The target is a cystatin domain-containing protein from the mayfly Cloeon dipterum, shown here as what may be a single domain.

Target sequence: MSRVVCGGAAPARDASDEVQNVCDQVKPRVEQILGASLTQYRALKYRPQTVAGINYFVKVDTGNGNFLHLRIYKNLKGEVELSGLQEGKTELEEIEYFERHLNFD

Starting nanobody: QVQLVESGGGSVQPGESLRLSCQASGRSISDALMAWYRQAPGKQRELVARISSSGSTTYGDSAWGRFTISRDNTRNTVYLQMTSLNVEDTAVYYCNGVWVSESESPPFQFYWGRGTQVTVSS

Modelled complex:
């Protein structure tokens, strides 16, 4: 029996319409932080983490070979909030759990 | 309370330079994402330049090659060095800071300065 050890993380999954919807709800905040409008904004992969609600860690394709990793919290009432953003991710970098922060390196 | 105060604006002729300063108080900028935005009359506010806590920079299309953002954490100040100014650079320039809380909600805390006017005319 093989065991996945990646900080308690489930394997990454293809993003669903539900995950895209969660990403869409935080898009205004993503654009505010970046200082730019995003014409392409497609969730590709994600990892869920069960908390009091759900944390979503989502890889988003923003076009022209540019990718973001987002951390999004959905509470038990269904309210959605952006809690982390990493810019400058590559296509091949896997979506992983990360703490609340902004990373532009 | 965090305050951001811009200075260094003024009236200049095309081709001249200006240096804008943004003094932060109430919180250290060492952990912040800092930026300059501008807004010309009748136009949307647009990003001019952004600098991360580690010093990584991004420039808006209008600023490319002419403006330089920098930070001095010991003076808690962010700068925008503007060169080769033209009439289209006339705008109010705003300092912006974004801090991240590890545990509080909301996780991102945004602060804006009141702006400083830059006018380029012959």
């Amino acid at each position: 029996m093989s065991r996945v050890v990646c900080g308690g993380a489930a394997p990454a999954r293809d993003a669903s319409d539900e995950v895209q919807n969660v990403c869409d709800q935080v898009k205004p905040r993503v654009e505010q932080i970046l200082g730019a409008s995003l014409t392409q904004y497609r969730a590709l992969k994600y990892r869920p983490q069960t908390v009091a609600g759900i944390n979503y860690f989502v890889k988003v394709d923003t076009g022209n070979g540019n990718f973001l990793h987002l951390r999004i919290y959905k509470n038990l009432k269904g309210e959605v909030e952006l809690s982390g953003l990493q810019e400058g991710k590559t296509e091949l970098e896997e979506i992983e759990y990360f703490e609340r922060h902004l990373n532009f390196d | 309370q965090v305050q951001l105060v811009e200075s260094g604006g003024g009236s200049v002729q095309p081709g001249e330079s200006l240096r804008l300063s943004c003094q932060a108080s109430g919180r250290s900028i060492s952990d912040a994402l800092m930026a300059w935005y501008r807004q010309a009359p009748g136009k949307q506010r647009e990003l001019v330049a952004r600098i991360s806590s580690s010093g990584s920079t991004t420039y808006g299309d209008s600023a490319w090659g002419r403006f330089t953002i920098s930070r001095d954490n010991t003076r808690n100040t962010v700068y925008l060095q503007m060169t080769s100014l033209n009439v289209e650079d006339t705008a109010v320039y705003y300092c912006n800071g974004v801090w991240v809380s590890e545990s509080e909600s909301p996780p991102f805390q945004f602060y804006w300065g009141r702006g400083t006017q830059v006018t380029v005319s012959s």

The site on the target spans helix residues Arg29 and Gln32 to Leu34, strand residues Glu81 to Gly84, and loop residues including Gly35, Glu87, Arg100 to Leu102, Phe104 and Asp105. Nanobody numbering is sequential, and its binding loops are CDR1, CDR2 and CDR3.

All structures and binding effects here are computed, not measured in a laboratory. Each candidate modifies the reference, the best nanobody so far, and is compared with it.

## Candidate 1

What does Val98Ile in CDR3 do?

Prediction: The candidate is expected to be a stronger binder. Valine packs against target Leu102, while isoleucine also reaches target Ile33. Its extra carbon probably fills space between these hydrophobic residues. Ile98 enters the reference.

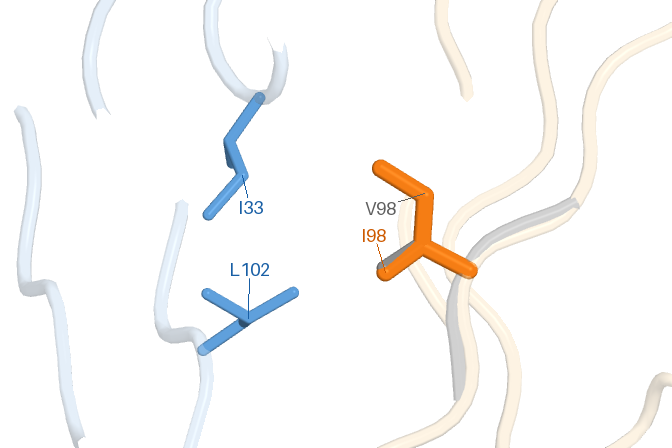
Val98Ile beside target Ile33 and Leu102, with the old side chain gray, the new one orange and the target's residues blue. In every panel, a dashed line is a polar contact in that particular model; the discussion ignores those that don't recur across predictions.

## Candidate 2

How do Ile98Val, Ser105Pro and Gln109Ser in CDR3 fare together?

Prediction: The combination is predicted to bind far worse. In the reference, Ile98 touches target Ile33 and Leu102, Ser105 hydrogen-bonds to target Glu81, and Gln109 has no lasting contact. The candidate cannot be placed reliably on the target, and no single substitution can be blamed.

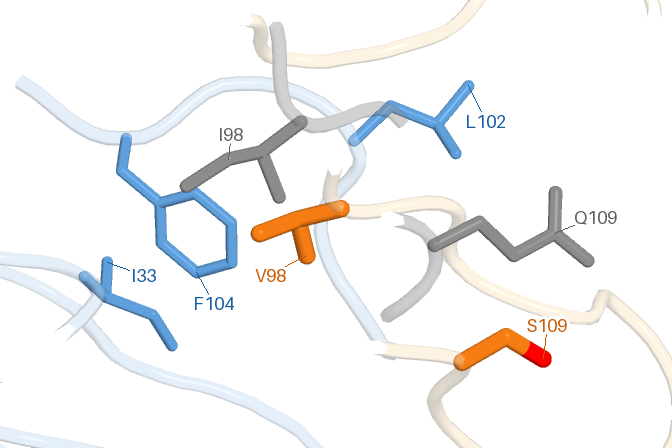
Ile98Val and Gln109Ser, with target Ile33, Leu102 and Phe104.

## Candidate 3

What follows from Phe110Trp in CDR3?

Prediction: Binding is much less likely, by the model. Phe110 lies against Arg29, Gln32 and Ile33 of the target helix. Tryptophan yields no dependable binding geometry, perhaps because its double ring is too bulky there.

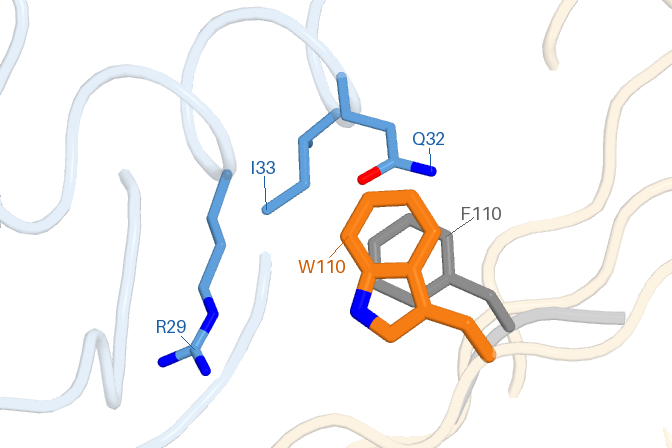
Phe110Trp with target Arg29, Gln32 and Ile33.

## Candidate 4

How does Leu33Ser in CDR1 affect binding?

Prediction: The predicted effect is strongly negative. The nanobody's Leu33 rests on target Leu102 and Phe104. With small, polar serine, the model settles on no clear arrangement, suggesting that this hydrophobic patch needs leucine's close fit.

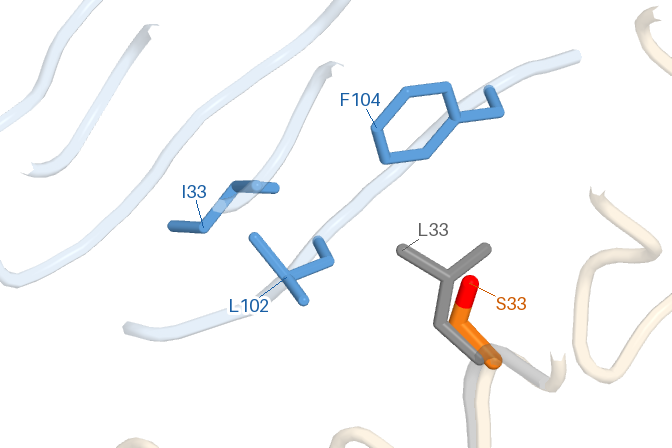
Leu33Ser laid onto the earlier design's pose, with target Ile33, Leu102 and Phe104.

## Candidate 5

What happens with Phe110Tyr?

Prediction: This candidate is far inferior by the score. Tyrosine adds just a hydroxyl to the ring that meets target Arg29, Gln32 and Ile33, yet the complex becomes uncertain. Taken with tryptophan, this suggests little tolerance for extra size or polarity.

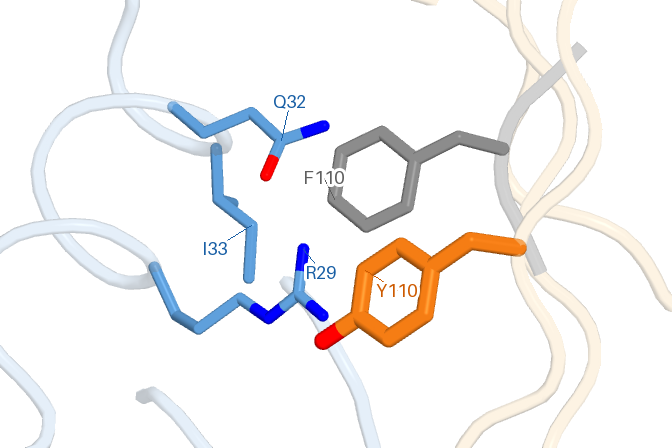
Phe110Tyr with target Arg29, Gln32 and Ile33.

## Candidate 6

What comes of combining Ile98Met, Pro107Thr and Phe110Glu in CDR3?

Prediction: A much weaker binder is expected. Ile98 and Phe110 both touch the target helix in the reference, while Pro107 sits against target Glu81, Ser83 and Arg100. No trustworthy complex emerges. Putting a charge beside target Ile33 could be costly, as could losing proline's rigidity, but the effects cannot be separated.

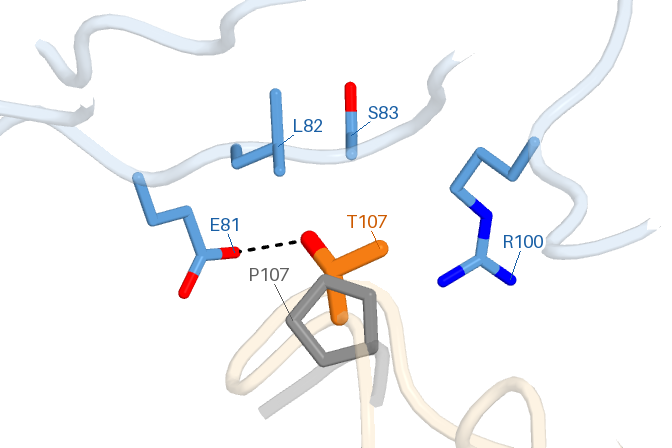
Pro107Thr with target Glu81, Leu82, Ser83 and Arg100.

## Candidate 7

How does Ser54Thr in CDR2 fare with Ile98Val and Ser103Ala in CDR3?

Prediction: The candidate is predicted to bind worse. Thr54 retains serine's hydrogen bond to target Asp105, and position 103 only grazes target Arg100 either way. Val98 keeps target Leu102 but loses target Ile33. That reverses the gain of candidate 1 and is the likeliest cause, though the other substitutions may contribute.

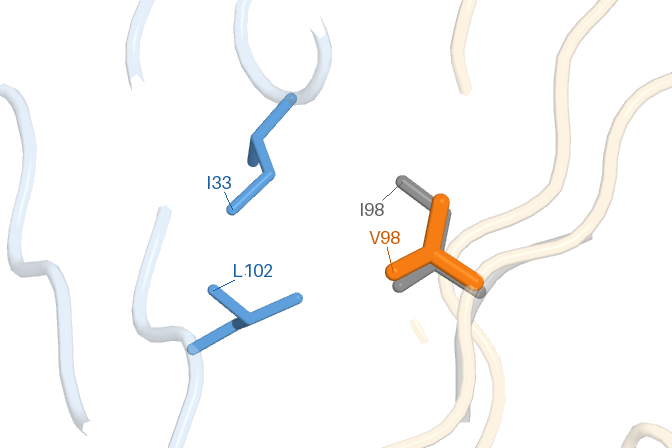
Ile98Val with target Ile33 and Leu102.

## Candidate 8

What is the effect of Arg50Met in CDR2?

Prediction: By the model, this nanobody is far less likely to bind. Arg50 forms a salt bridge with target Glu87, hydrogen-bonds to the backbone of target Leu34, and packs against Leu34 and Phe104. Methionine is long but can make neither polar link, which may explain why its placement is unresolved.

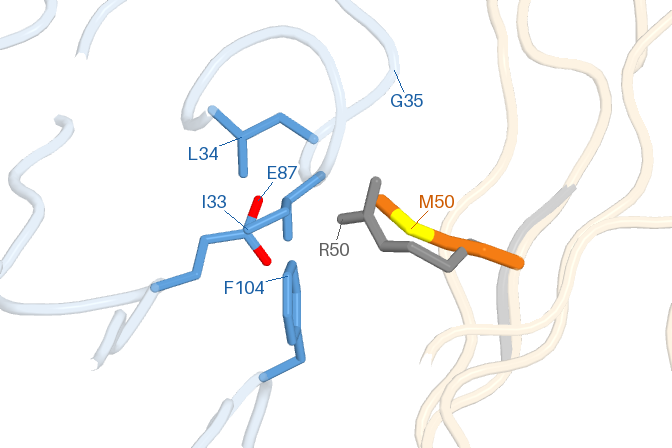
Arg50Met laid onto the earlier design's pose, with target Ile33, Leu34, Gly35, Glu87 and Phe104.

## Candidate 9

How does Ser105Lys in CDR3 turn out?

Prediction: The predicted effect is large and negative. Serine's hydrogen bond to target Glu81 disappears, and lysine merely brushes target Arg100 despite the acid nearby. The nanobody shifts, separating its Ser56 from target Asp105, its Ile98 from target Leu102 and its Val100 from target Arg100. The long side chain seems hard to accommodate.

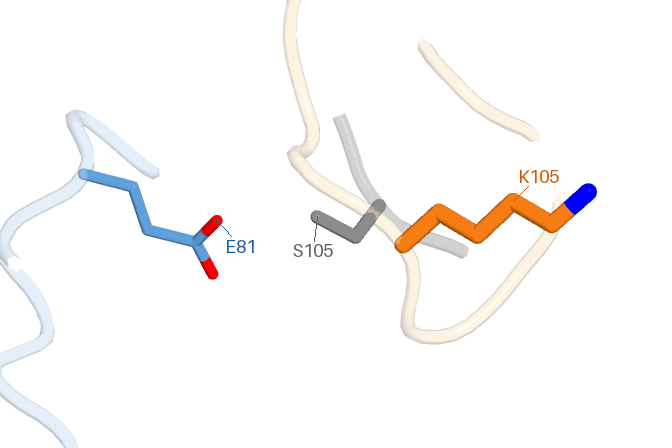
Ser105Lys with target Glu81.

## Candidate 10

What does Ile98Phe do?

Prediction: It is expected to make a much weaker binder. Isoleucine fits against target Ile33 and Leu102, whereas phenylalanine leaves the docking uncertain. The space apparently suits something larger than valine but smaller than an aromatic ring.

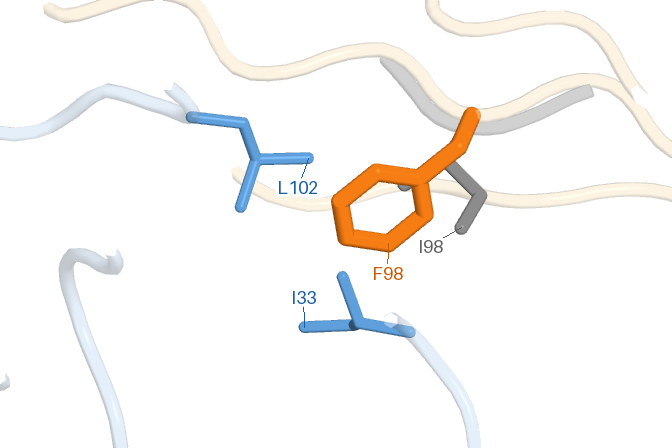
Ile98Phe laid onto the earlier design's pose, with target Ile33 and Leu102.

## Candidate 11

How does Ser105Pro fare alone?

Prediction: It is greatly inferior by the score. Proline gives up the bond to target Glu81 and makes no persistent contact. The nanobody's Glu104 also loses its backbone hydrogen bond to target Arg100, and its Pro107 loses contact with that arginine. Proline may distort the loop here, which could also account for candidate 2.

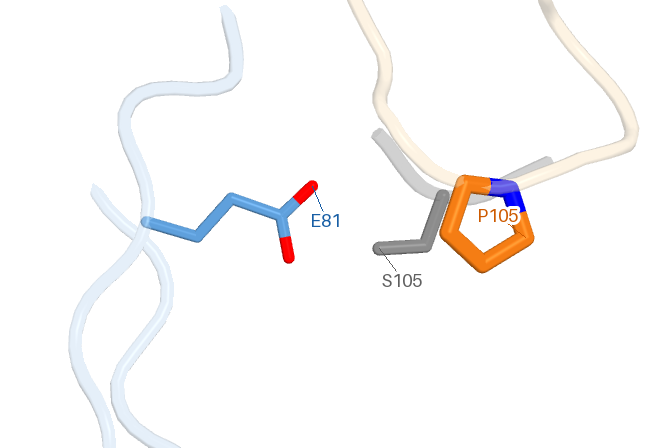
Ser105Pro with target Glu81.

## Candidate 12

And what about Ser105Ile?

Prediction: Binding is predicted to be far worse. Isoleucine only skims target Glu81, where serine makes a hydrogen bond. Since charged, cyclic and hydrophobic replacements all fare badly, the position probably favors a small, polar residue.

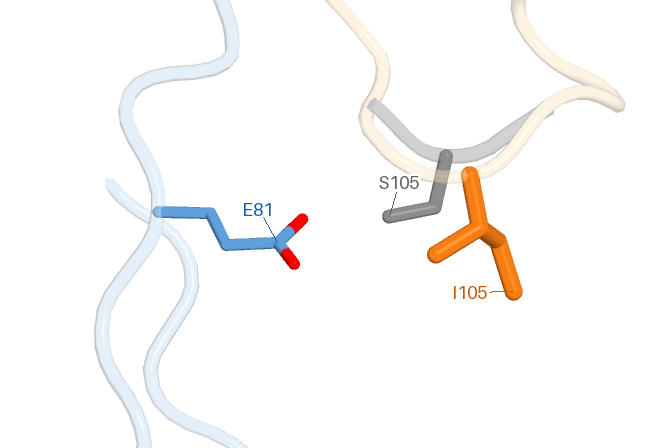
Ser105Ile with target Glu81.

## Candidate 13

What happens with Leu33Ile in CDR1?

Prediction: The model makes binding much less likely. Leucine's contacts with target Leu102 and Phe104 give way to an undetermined pose. Isoleucine is just as large and hydrophobic but branches nearer the backbone, so shape appears to matter.

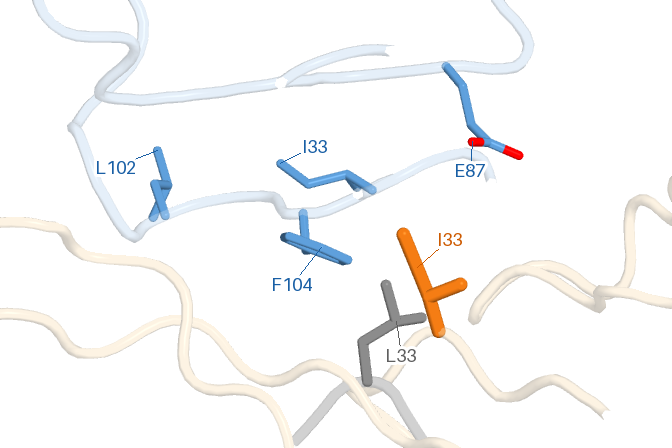
Leu33Ile with target Ile33, Glu87, Leu102 and Phe104.

## Candidate 14

What results from Ser52Gly and Ser54Asn in CDR2 with Val100Ser in CDR3?

Prediction: Together they have a strongly negative predicted effect. In the reference, Ser52 lightly touches target Phe104 and Asp105, Ser54 hydrogen-bonds to that aspartate, and Val100 packs against target Arg100, His101 and Leu102. The candidate has no reliable placement. Losing valine's nonpolar surface is a plausible cause, but it is not tested alone.

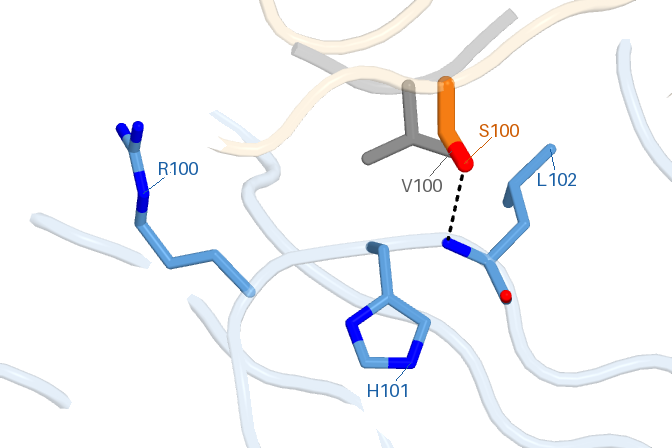
Val100Ser with target Arg100, His101 and Leu102.

## Candidate 15

How does Ser54Lys in CDR2 change things?

Prediction: The candidate is superior by the score. Lysine trades serine's hydrogen bond to target Asp105 for packing against the same residue. A positive charge may suit this acidic end of the target chain, although no salt bridge is seen. Lys54 joins Ile98 in the reference.

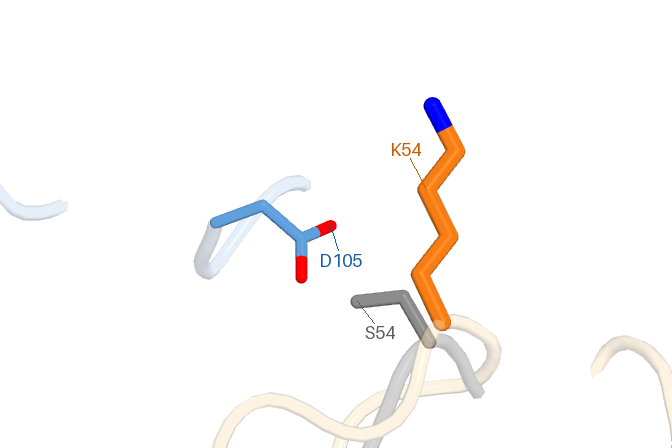
Ser54Lys with target Asp105.

## Candidate 16

What does Ser105Lys do with Lys54 present?

Prediction: A far weaker binder is again expected. The reference's Ser105 hydrogen-bonds to target Glu81, while the lysine version cannot be docked with confidence. Lysine thus seems unsuitable here in either background.

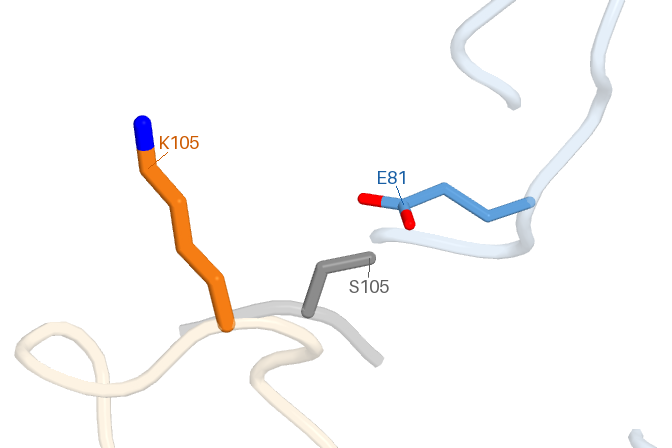
Ser105Lys with target Glu81.

## Candidate 17

How does Asp31Asn in CDR1 fare with Ser101Glu and Glu104Pro in CDR3?

Prediction: This combination is predicted to bind better. Position 31 has no regular contact before or after, and position 101 keeps its backbone hydrogen bond to target Arg100. Pro104 loses glutamate's backbone bond to that arginine, but Ser105 gains one while releasing target Glu81, so the Glu81 bond is apparently dispensable. The nanobody's Phe108 also loses target Gly84.

These contacts do not clearly explain the gain. Proline might steady the loop, or Glu101 might complement the arginine's charge, but neither is isolated. All three substitutions are kept.

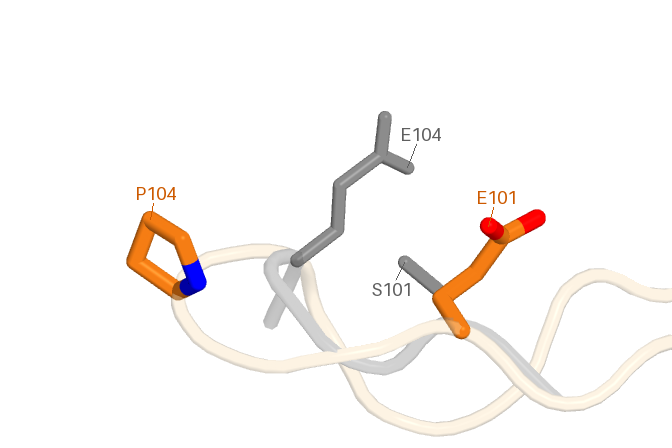
Ser101Glu and Glu104Pro, with no target residue close enough to be drawn.

## What the target wants

The best design carries Asp31Asn, Ser54Lys, Val98Ile, Ser101Glu and Glu104Pro. It is predicted to bind far better than the starting nanobody, with a confidently modelled interface.

Final nanobody: QVQLVESGGGSVQPGESLRLSCQASGRSISNALMAWYRQAPGKQRELVARISSKGSTTYGDSAWGRFTISRDNTRNTVYLQMTSLNVEDTAVYYCNGIWVEESPSPPFQFYWGRGTQVTVSS

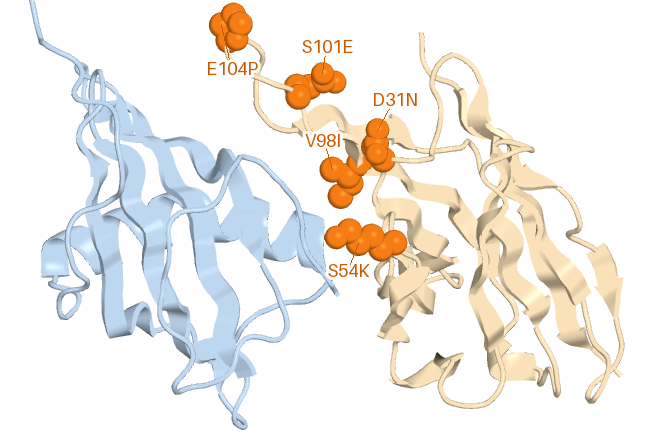
The final complex, with the target pale blue, the nanobody pale orange and side chains that differ from the start as orange spheres.

The predictions favor closely fitted hydrophobic side chains: leucine at nanobody position 33 against target Leu102 and Phe104, isoleucine at 98 against target Ile33 and Leu102, and phenylalanine at 110 on the helix. The nanobody's Val100, Pro107 and Phe108 extend this packing, and its framework Tyr37 and Leu47 meet target Gly35, though none of these five is tested alone.

Around that core, the predictions favor nanobody Arg50 for target Glu87 and the Leu34 backbone, and Lys54 beside target Asp105, to which nanobody Ser52 and Ser56 hydrogen-bond. CDR3 holds target Arg100 through backbone hydrogen bonds at positions 101, 102 and 105, with small, polar serine preferred at 105.

The predictions argue against removing the charge at nanobody position 50, placing an aromatic ring at 98, or using lysine, proline or isoleucine at 105. Even seemingly conservative substitutions, such as Leu33Ile and Phe110Tyr, are best avoided.